The starting design was a 94-residue minibinder against a pentapeptide repeat-containing protein from Brevundimonas, or possibly one domain of it.

Target: MAEIRNQVLEGRQLLDGNSFIDCEFRNAQLVFKGVEQPGFANCKFTQSRFVFEDHAAVTVNLLRGMLRPETGMRSFVTGMMPEIGV

Starting design: DDILSGATVREDKKGNLVVTLPLPKGPMDMGPDSPYYLLLIGVIAFSRLLAAEPEVGKALSDIARKNTFDPEERKAAIEMLKEARKPLIDLRNQ

Modelled complex:
Amino acid sequence: MAEIRNQVLEGRQLLDGNSFIDCEFRNAQLVFKGVEQPGFANCKFTQSRFVFEDHAAVTVNLLRGMLRPETGMRSFVTGMMPEIGV
Amino acid sequence: DDILSGATVREDKKGNLVVTLPLPKGPMDMGPDSPYYLLLIGVIAFSRLLAAEPEVGKALSDIARKNTFDPEERKAAIEMLKEARKPLIDLRNQ
């Protein structure tokens, strides 16, 4: 677990298990592999994106599939993960 | 619509799955109540559930591939998820 402080971060940045304090992410690819949660304290994000890889990619793709209307699974998914249904 | 609506899927040169989700243009923060932060927590929890319960993952994958509704298959998958839901809830509360 690394602690990153007072940085302006661009491009590919690994999130898993890292703590970011007082950082700005600008045009960043925020890589998340689903291994360990990151920490954010007083961080700002501009023109950035999550990039899910490894287990996280598989999981997010499955969630996307379940959210397709023809599956009938949308309300179950949003019941488990309310943040998805915003 | 949902926060995953903007997500795109590709395969890298090795055939590994990569999913990209644009965040709001910004500037935005990532507080503990942010739906984007909570999404990361939920992905960990669900990934761990799928690893612990491979039959759940297989059942859900089968449903996700189909272009037609099958109520009995959905019912079976939901029952599997209900039985596995307690570990998922426990992880999210940590």

The binder's second strand paired with the backbone of target F50 and F52. Its first helix set L40, V43 and I44 against a hydrophobic patch around target F32, while the other two helices and the N-terminal loop met the target's helical region. All structures and effects on binding described here were computed, and none was tested experimentally.

Each variant was built on the working design, the best one so far, and compared with it. Residues belong to the binder unless marked as the target's.

## Variant 1: D29T, L38K, G57F

D29 formed a loop salt bridge with target K44, L38 in helix 1 lay against target E83, and G57 in helix 2 had no stable partner. Predicted binding improved, and all three mutations were carried forward. T29 gave up the salt bridge, K38 placed a positive charge beside target E83, and F57 reached target V58 and L62. Either the charge match or the added hydrophobic contact could have helped.

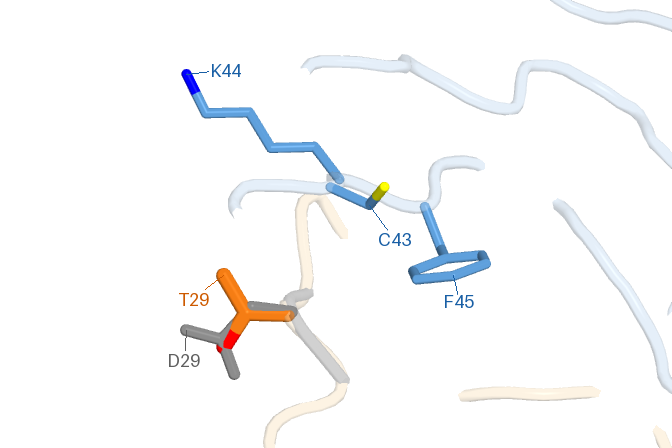
D29T near target C43, K44 and F45, with the old side chain gray, the new one orange and target residues blue. Each close-up shows one of several predicted models, with close polar atoms joined by dashes; only those that persist from model to model count as bonds in the text.

## Variant 2: L21I, P22H, L39Q

In strand 2, L21 touched target F50 and F52, and P22 grazed target S48 and R49. L39 in helix 1 lay loosely near target F52, M81, E83 and I84. The variant ranked far worse. I21 kept its backbone hydrogen bond but lost side-chain contact with target F50. Placing polar Q39 in largely hydrophobic surroundings may have been costly.

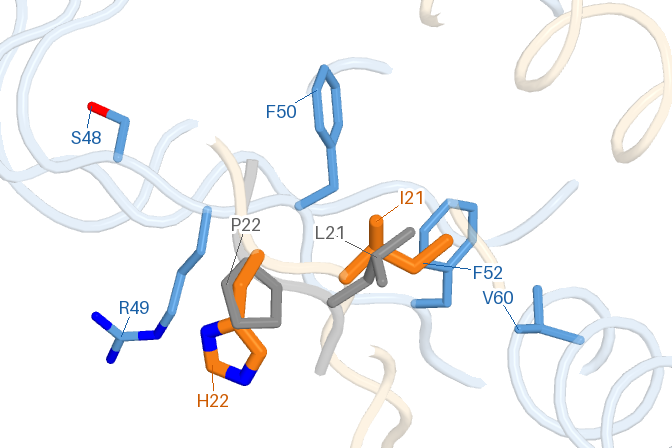
L21I and P22H beside target S48, R49, F50 and F52.

## Variant 3: V18R, Y37L, L50P

V18 in strand 2 only brushed the target. In helix 1, Y37 hydrogen-bonded to the backbone of target P38 and touched target F40, while L50 met target L62. This combination scored far below the working design, and no reliable bound arrangement emerged. Proline lacks a backbone NH and may have disrupted the helix, compounding the loss of the tyrosine.

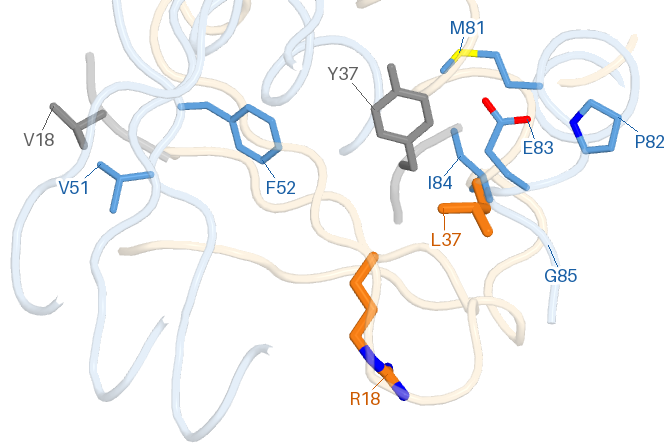
Y37L and V18R overlaid on the working design's pose, with target V51, F52 and M81 through G85.

## Variant 4: I3E, G26S, M30L

All three positions lay in loops. I3 held target I84 through both backbone and side chain, G26 skirted target F45, and M30 nestled among target F40, F45 and F50. Predicted binding was reduced. L30 still reached all three rings, but E3 lost the hold on target I84, suggesting that a carboxylate suited that hydrophobic partner poorly.

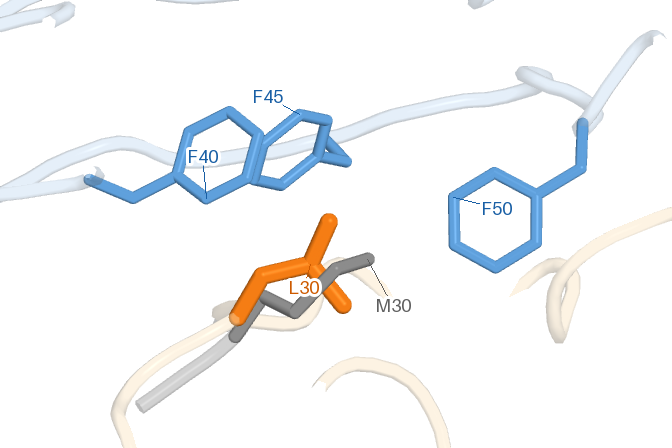
M30L among target F40, F45 and F50.

## Variant 5: L21E, Y37F, L60A

L21 rested on target F50 and F52, Y37 on target P38 and F40, and L60 in helix 2 on target L62 and M66. Together the mutations were predicted to be deleterious. E21 retained only its backbone bond, F37 lacked the hydroxyl that had bonded to target P38, and A60 scarcely reached the target. Any of these losses could have contributed.

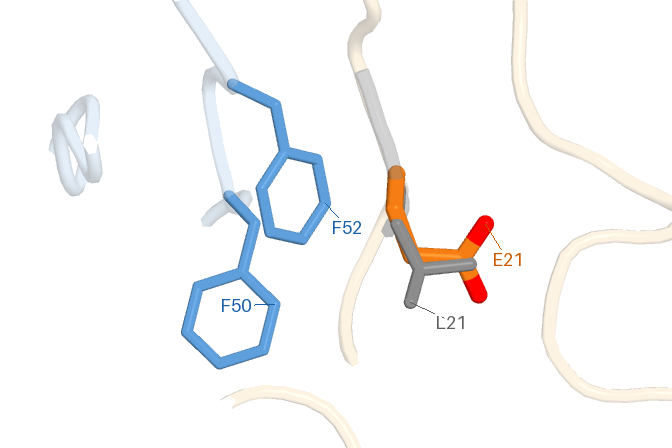
L21E beside target F50 and F52.

## Variant 6: D1S, L40F, R92Y

The backbone of D1 bonded to target R74, L40 sat among target F32, P38, F50 and F52, and R92 in helix 3 formed a salt bridge with target E83. The variant ranked worse. S1 bonded to target V86 instead, and Y92 found no lasting partner. F40 kept the leucine's contacts and added target L15, but K25 lost its backbone bond to target Q47, so the larger ring may have displaced the binder.

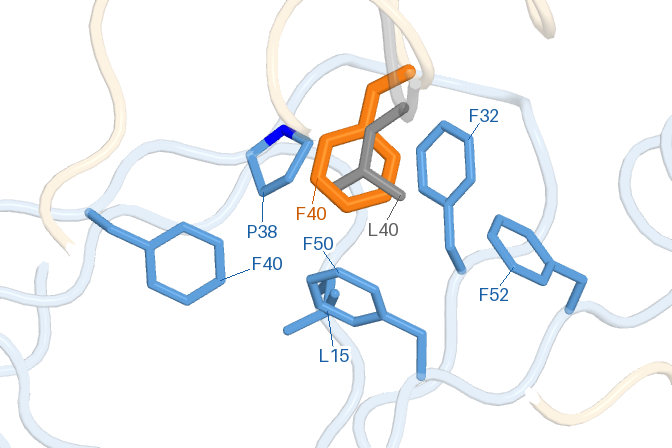
L40F among target L15, F32, P38, F50 and F52.

## Variant 7: V9T, L39P, L50F

V9 in strand 1 touched target R64. In helix 1, L39 made glancing contacts around target M81 and I84, and L50 leaned on target L62. Predicted binding fell sharply, and the complex could not be modeled with confidence. A proline within the main interface helix was a plausible cause, though it was not tested alone.

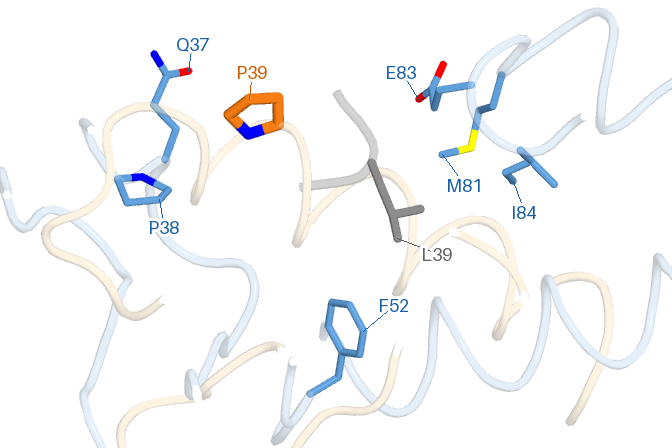
L39P overlaid on the working design's pose, near target F52, M81, E83 and I84.

## Variant 8: D2E, M30R, L81V

D2 formed a salt bridge with target R74 and touched target I84, M30 lay among target F40, F45 and F50, and L81 in helix 3 met target F76. The result scored below the working design. E2 preserved the salt bridge and V81 kept its partner, whereas R30 had no stable contact. The aromatic cluster probably could not accommodate a charged group in place of methionine.

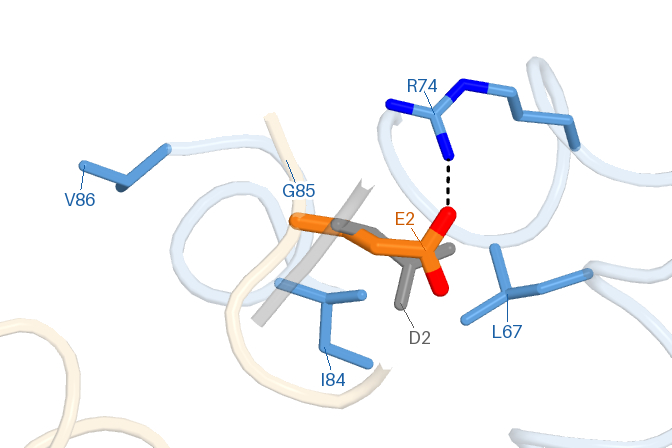
D2E near target L67, R74 and I84.

## Variant 9: D1S, L17V, T20D

D1 bonded through its backbone to target R74. In strand 2, L17 touched target A57, V58 and N61, and T20 touched target R49. Predicted binding was essentially unchanged, and the mutations were not kept. S1 and D20 preserved the earlier contacts, while the shorter V17 largely withdrew, which suggested that the leucine's packing was not essential.

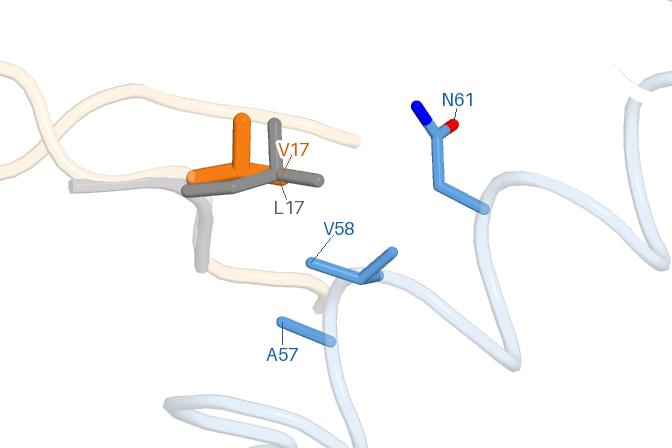
L17V beside target A57, V58 and N61.

## Variant 10: V9P, L40Y, K82D

V9 lay against target R64, L40 filled the pocket lined by target F32, P38, F50 and F52, and K82 in helix 3 touched target F76. The set was predicted to be strongly deleterious. P9 and D82 kept their partners, but Y40 touched only target P38 and F40. Tyrosine may have been too large and polar for the pocket, and proline may also have strained strand 1.

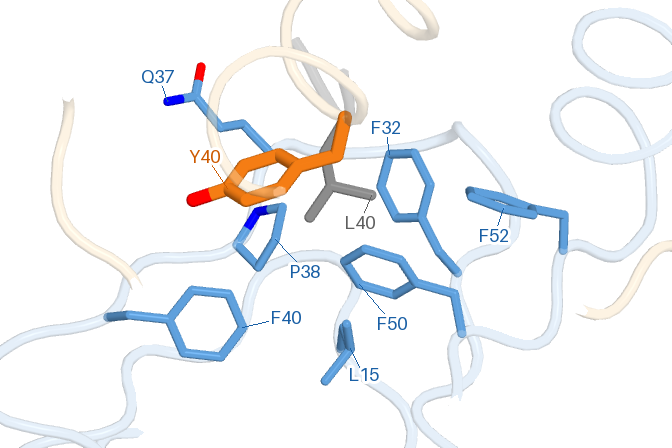
L40Y with target F32, P38, F40, F50 and F52.

## Variant 11: T20Y, L21Q, L88Y

T20 contacted target R49, L21 target F50 and F52, and L88 in helix 3 target M80. The variant ranked about level with the working design, which stayed in place. Y20 added target V51, Y88 hydrogen-bonded to the backbone of target M80, and uncharged Q21 preserved the leucine's contacts. The loss of the backbone bond between L23 and target S48 may have offset the gains.

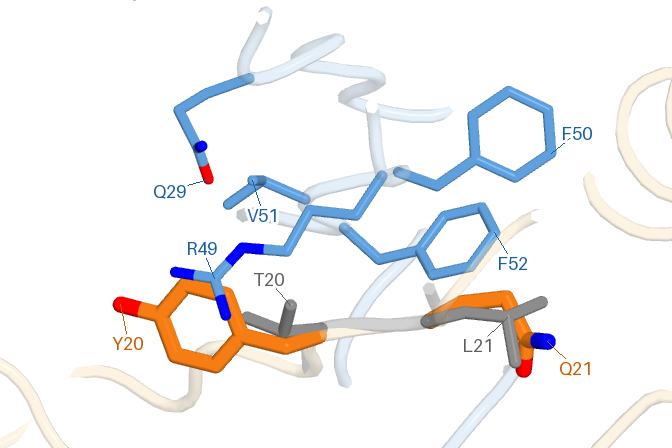
L21Q and T20Y along target R49, F50, V51 and F52.

## Variant 12: I3A, L17S, S47K

I3 held target I84, L17 covered target A57, V58 and N61, and S47 in helix 1 hydrogen-bonded to target T59. This variant ranked far worse and gave no trustworthy model of its contacts. A long, charged lysine may not have fitted where serine approached the target closely, and the other two mutations removed hydrophobic surface.

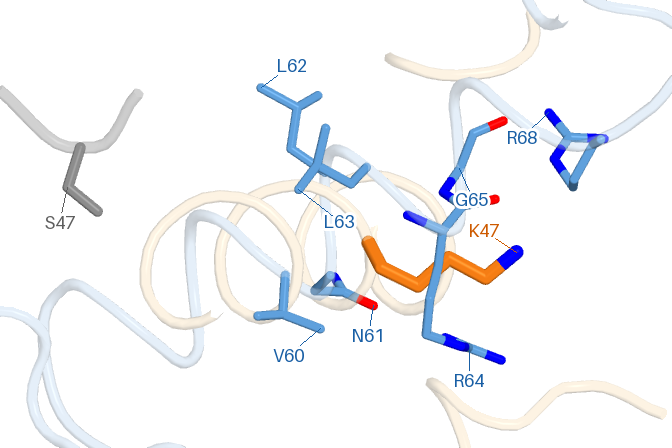
S47K overlaid on the working design's pose, with target V60 through G65 and R68.

## Variant 13: V18Y, L21F, Y36I

V18 lay at the fringe of target V51, F52 and A57. L21 touched target F50 and F52, and Y36 in helix 1 also met target F50. The mutations reduced predicted binding. Y18 reached target E53 and I36 kept its partner, but F21 lost target F52. Backbone bonds from K25 and M28 also disappeared, perhaps because repacking around target F50 shifted their loop.

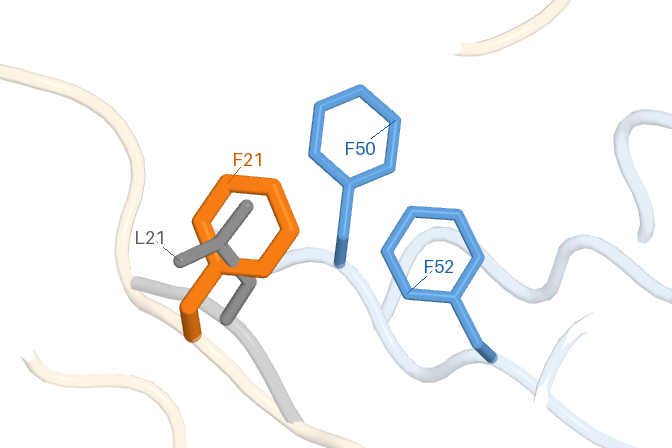
L21F beside target F50 and F52.

## Variant 14: A7Y, L17P, M28R

Loop residue A7 touched target R64, L17 met target A57, V58 and N61, and M28 held target F45 by backbone and side chain. The variant scored below the working design. Y7 gained a hydrogen bond to target N61 and R28 kept the methionine's contacts, while P17 touched only target A57. Since valine had lost packing here without evident cost, distortion of the strand by proline seemed a likelier explanation.

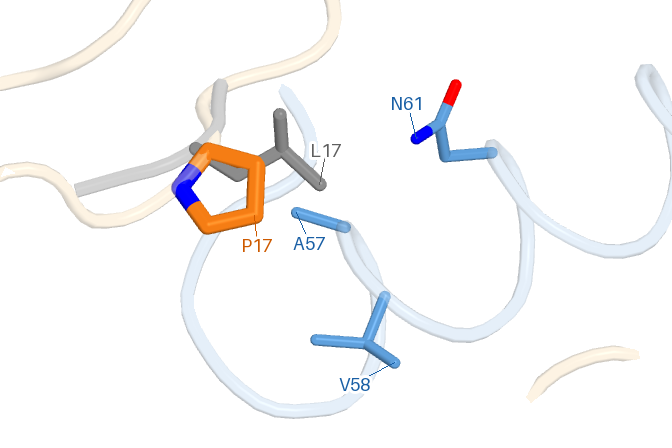
L17P near target A57, V58 and N61.

## Variant 15: L21I, L81F, R92V

L21 lay on target F50 and F52, L81 touched target F76, and R92 paired with target E83. The combination was predicted to be neutral and was not adopted. I21 again lost packing against target F50, F81 added target M80, and V92 gave up the salt bridge. That bridge thus appeared dispensable, and L21I alone seemed unlikely to explain the large drop in variant 2.

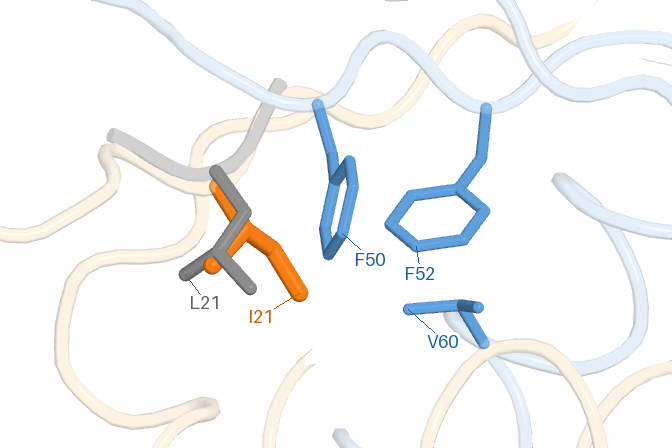
L21I with target F50, F52 and V60.

## Variant 16: P27F, F46I, S61Y

Loop residue P27 skimmed target F45 and T46, and S61 in helix 2 skimmed target L62. F46 in helix 1 was lodged among target T59, L63, M66 and M80. This set ranked worse. F27 gained target K44 and T46, Y61 made no lasting contact, and I46 exchanged target M66 and M80 for M81. The smaller, branched side chain probably filled this hydrophobic space less well.

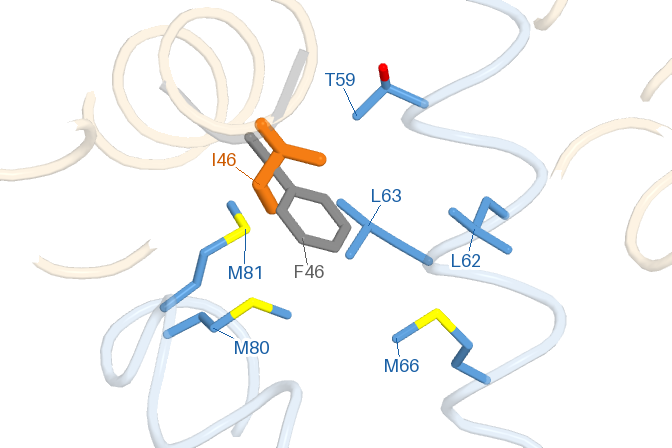
F46I among target T59, L63, M66, M80 and M81.

## Variant 17: L40K, A64L, L81R

L40 occupied the aromatic pocket, A64 in helix 2 touched target G65 and bonded to target R68, and L81 met target F76. Predicted binding declined. K40 hydrogen-bonded to target Q37 and P38 but left target F50 and F52. L64 spread onto target L62, M66 and T71, and R81 moved to target M80. The new bonds may not have repaid the cost of bringing a charge into a hydrophobic site.

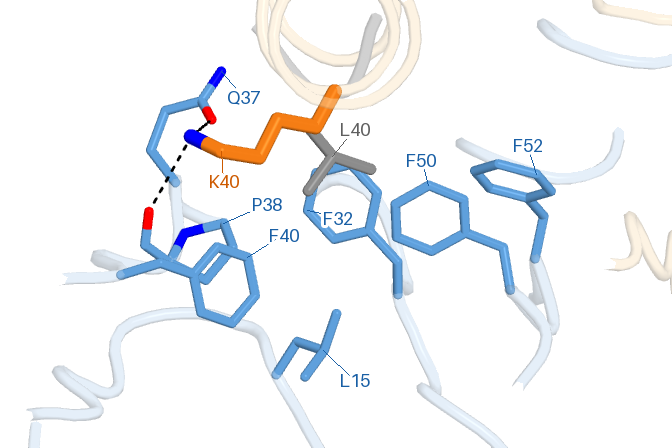
L40K with target F32, Q37, P38, F40, F50 and F52.

## Variant 18: I3L, T68I, E73N

I3 held target I84, T68 in the loop after helix 2 hardly reached target E70, and E73 in helix 3 had no stable partner. The variant scored above the working design and replaced it. L3 preserved the hold on target I84, I68 settled against target M73 and F76, and N73 hydrogen-bonded to the backbone of target T71.

Helices 2 and 3 also changed partners. L60, I63 and A64 now met target F76, L81 moved to target M66, and L88 moved to target H55 and V58, while F57 no longer made a steady contact. I68 and N73 may have favored this arrangement, although no mutation was isolated.

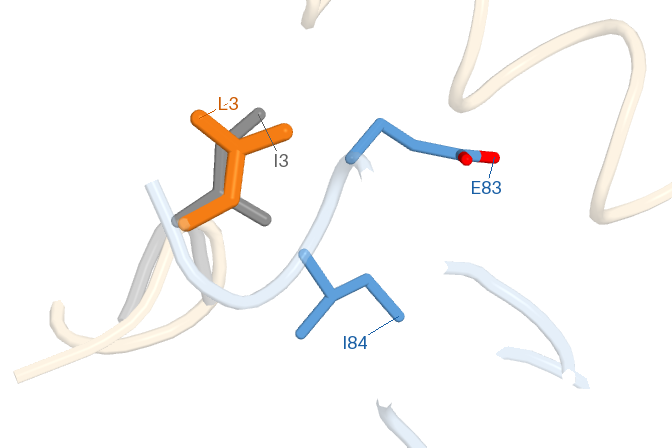
I3L beside target E83 and I84.

## Variant 19: T20D, F69K, A77T

In the new working design, T20 touched target R49, loop residue F69 had no regular target contact, and A77 in helix 3 lay against target M73. Predicted binding was greatly reduced. D20 kept its partner, K69 remained unengaged, and T77 added target T71, so these contacts did not explain the drop. Both F46 and A64 lost target F76, hinting that F69K or A77T disturbed the helices, especially as T20D had been tolerated in variant 9.

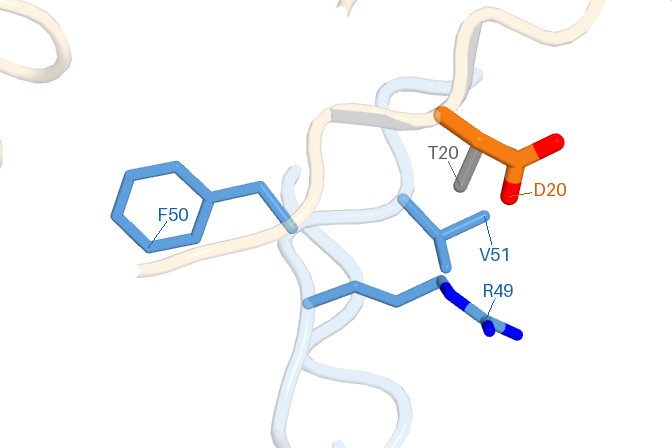
T20D beside target R49, F50 and V51.

## The final design and what the target favors

The best design was variant 18, which carried I3L, D29T, L38K, G57F, T68I and E73N. It ranked far better than the start, and its interface was predicted with confidence.

Final design: DDLLSGATVREDKKGNLVVTLPLPKGPMTMGPDSPYYKLLIGVIAFSRLLAAEPEVFKALSDIARKNIFDPENRKAAIEMLKEARKPLIDLRNQ

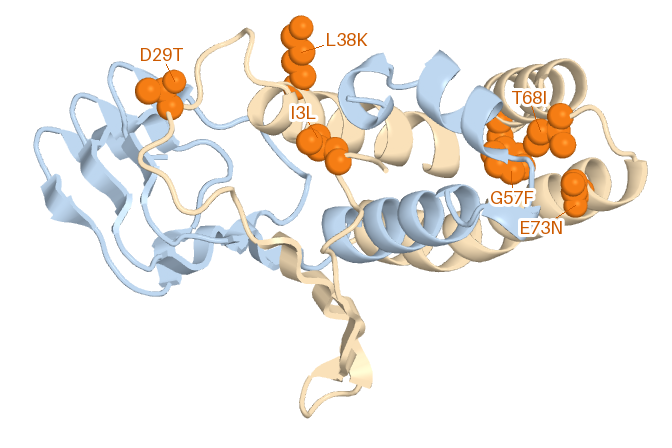
The final complex, with the target pale blue, the binder pale orange and side chains that differ from the start as orange spheres.

The predictions favored a binder that paired its backbone with the target's exposed edge, through V19, L21, L23, K25 and M28, and covered the neighboring aromatic surface with well-fitted hydrophobic side chains. These included leucine at 40 against target F32, F50 and F52, methionine at 30 among target F40, F45 and F50, and tyrosine at 37, which also bonded to target P38. On the target's helical side, they favored phenylalanine at 46, a small residue at 47, and aliphatic residues at 3 for target I84 and at 68 for target M73 and F76. Lysine at 38 and asparagine at 73 offered suitable polar partners for target E83 and T71.

Because mutations came in groups, these preferences remained inferences. Positions 17, 21 and 92 tolerated some substitutions. The predictions disfavored variants with proline in helix 1 or the strands, charges at hydrophobic positions 3, 21, 30 and 40, glutamine at 39, or aromatic rings at 40. Extra contacts alone were a poor guide to predicted binding, and both improvements left the pairing strand and the residues filling the aromatic pockets intact.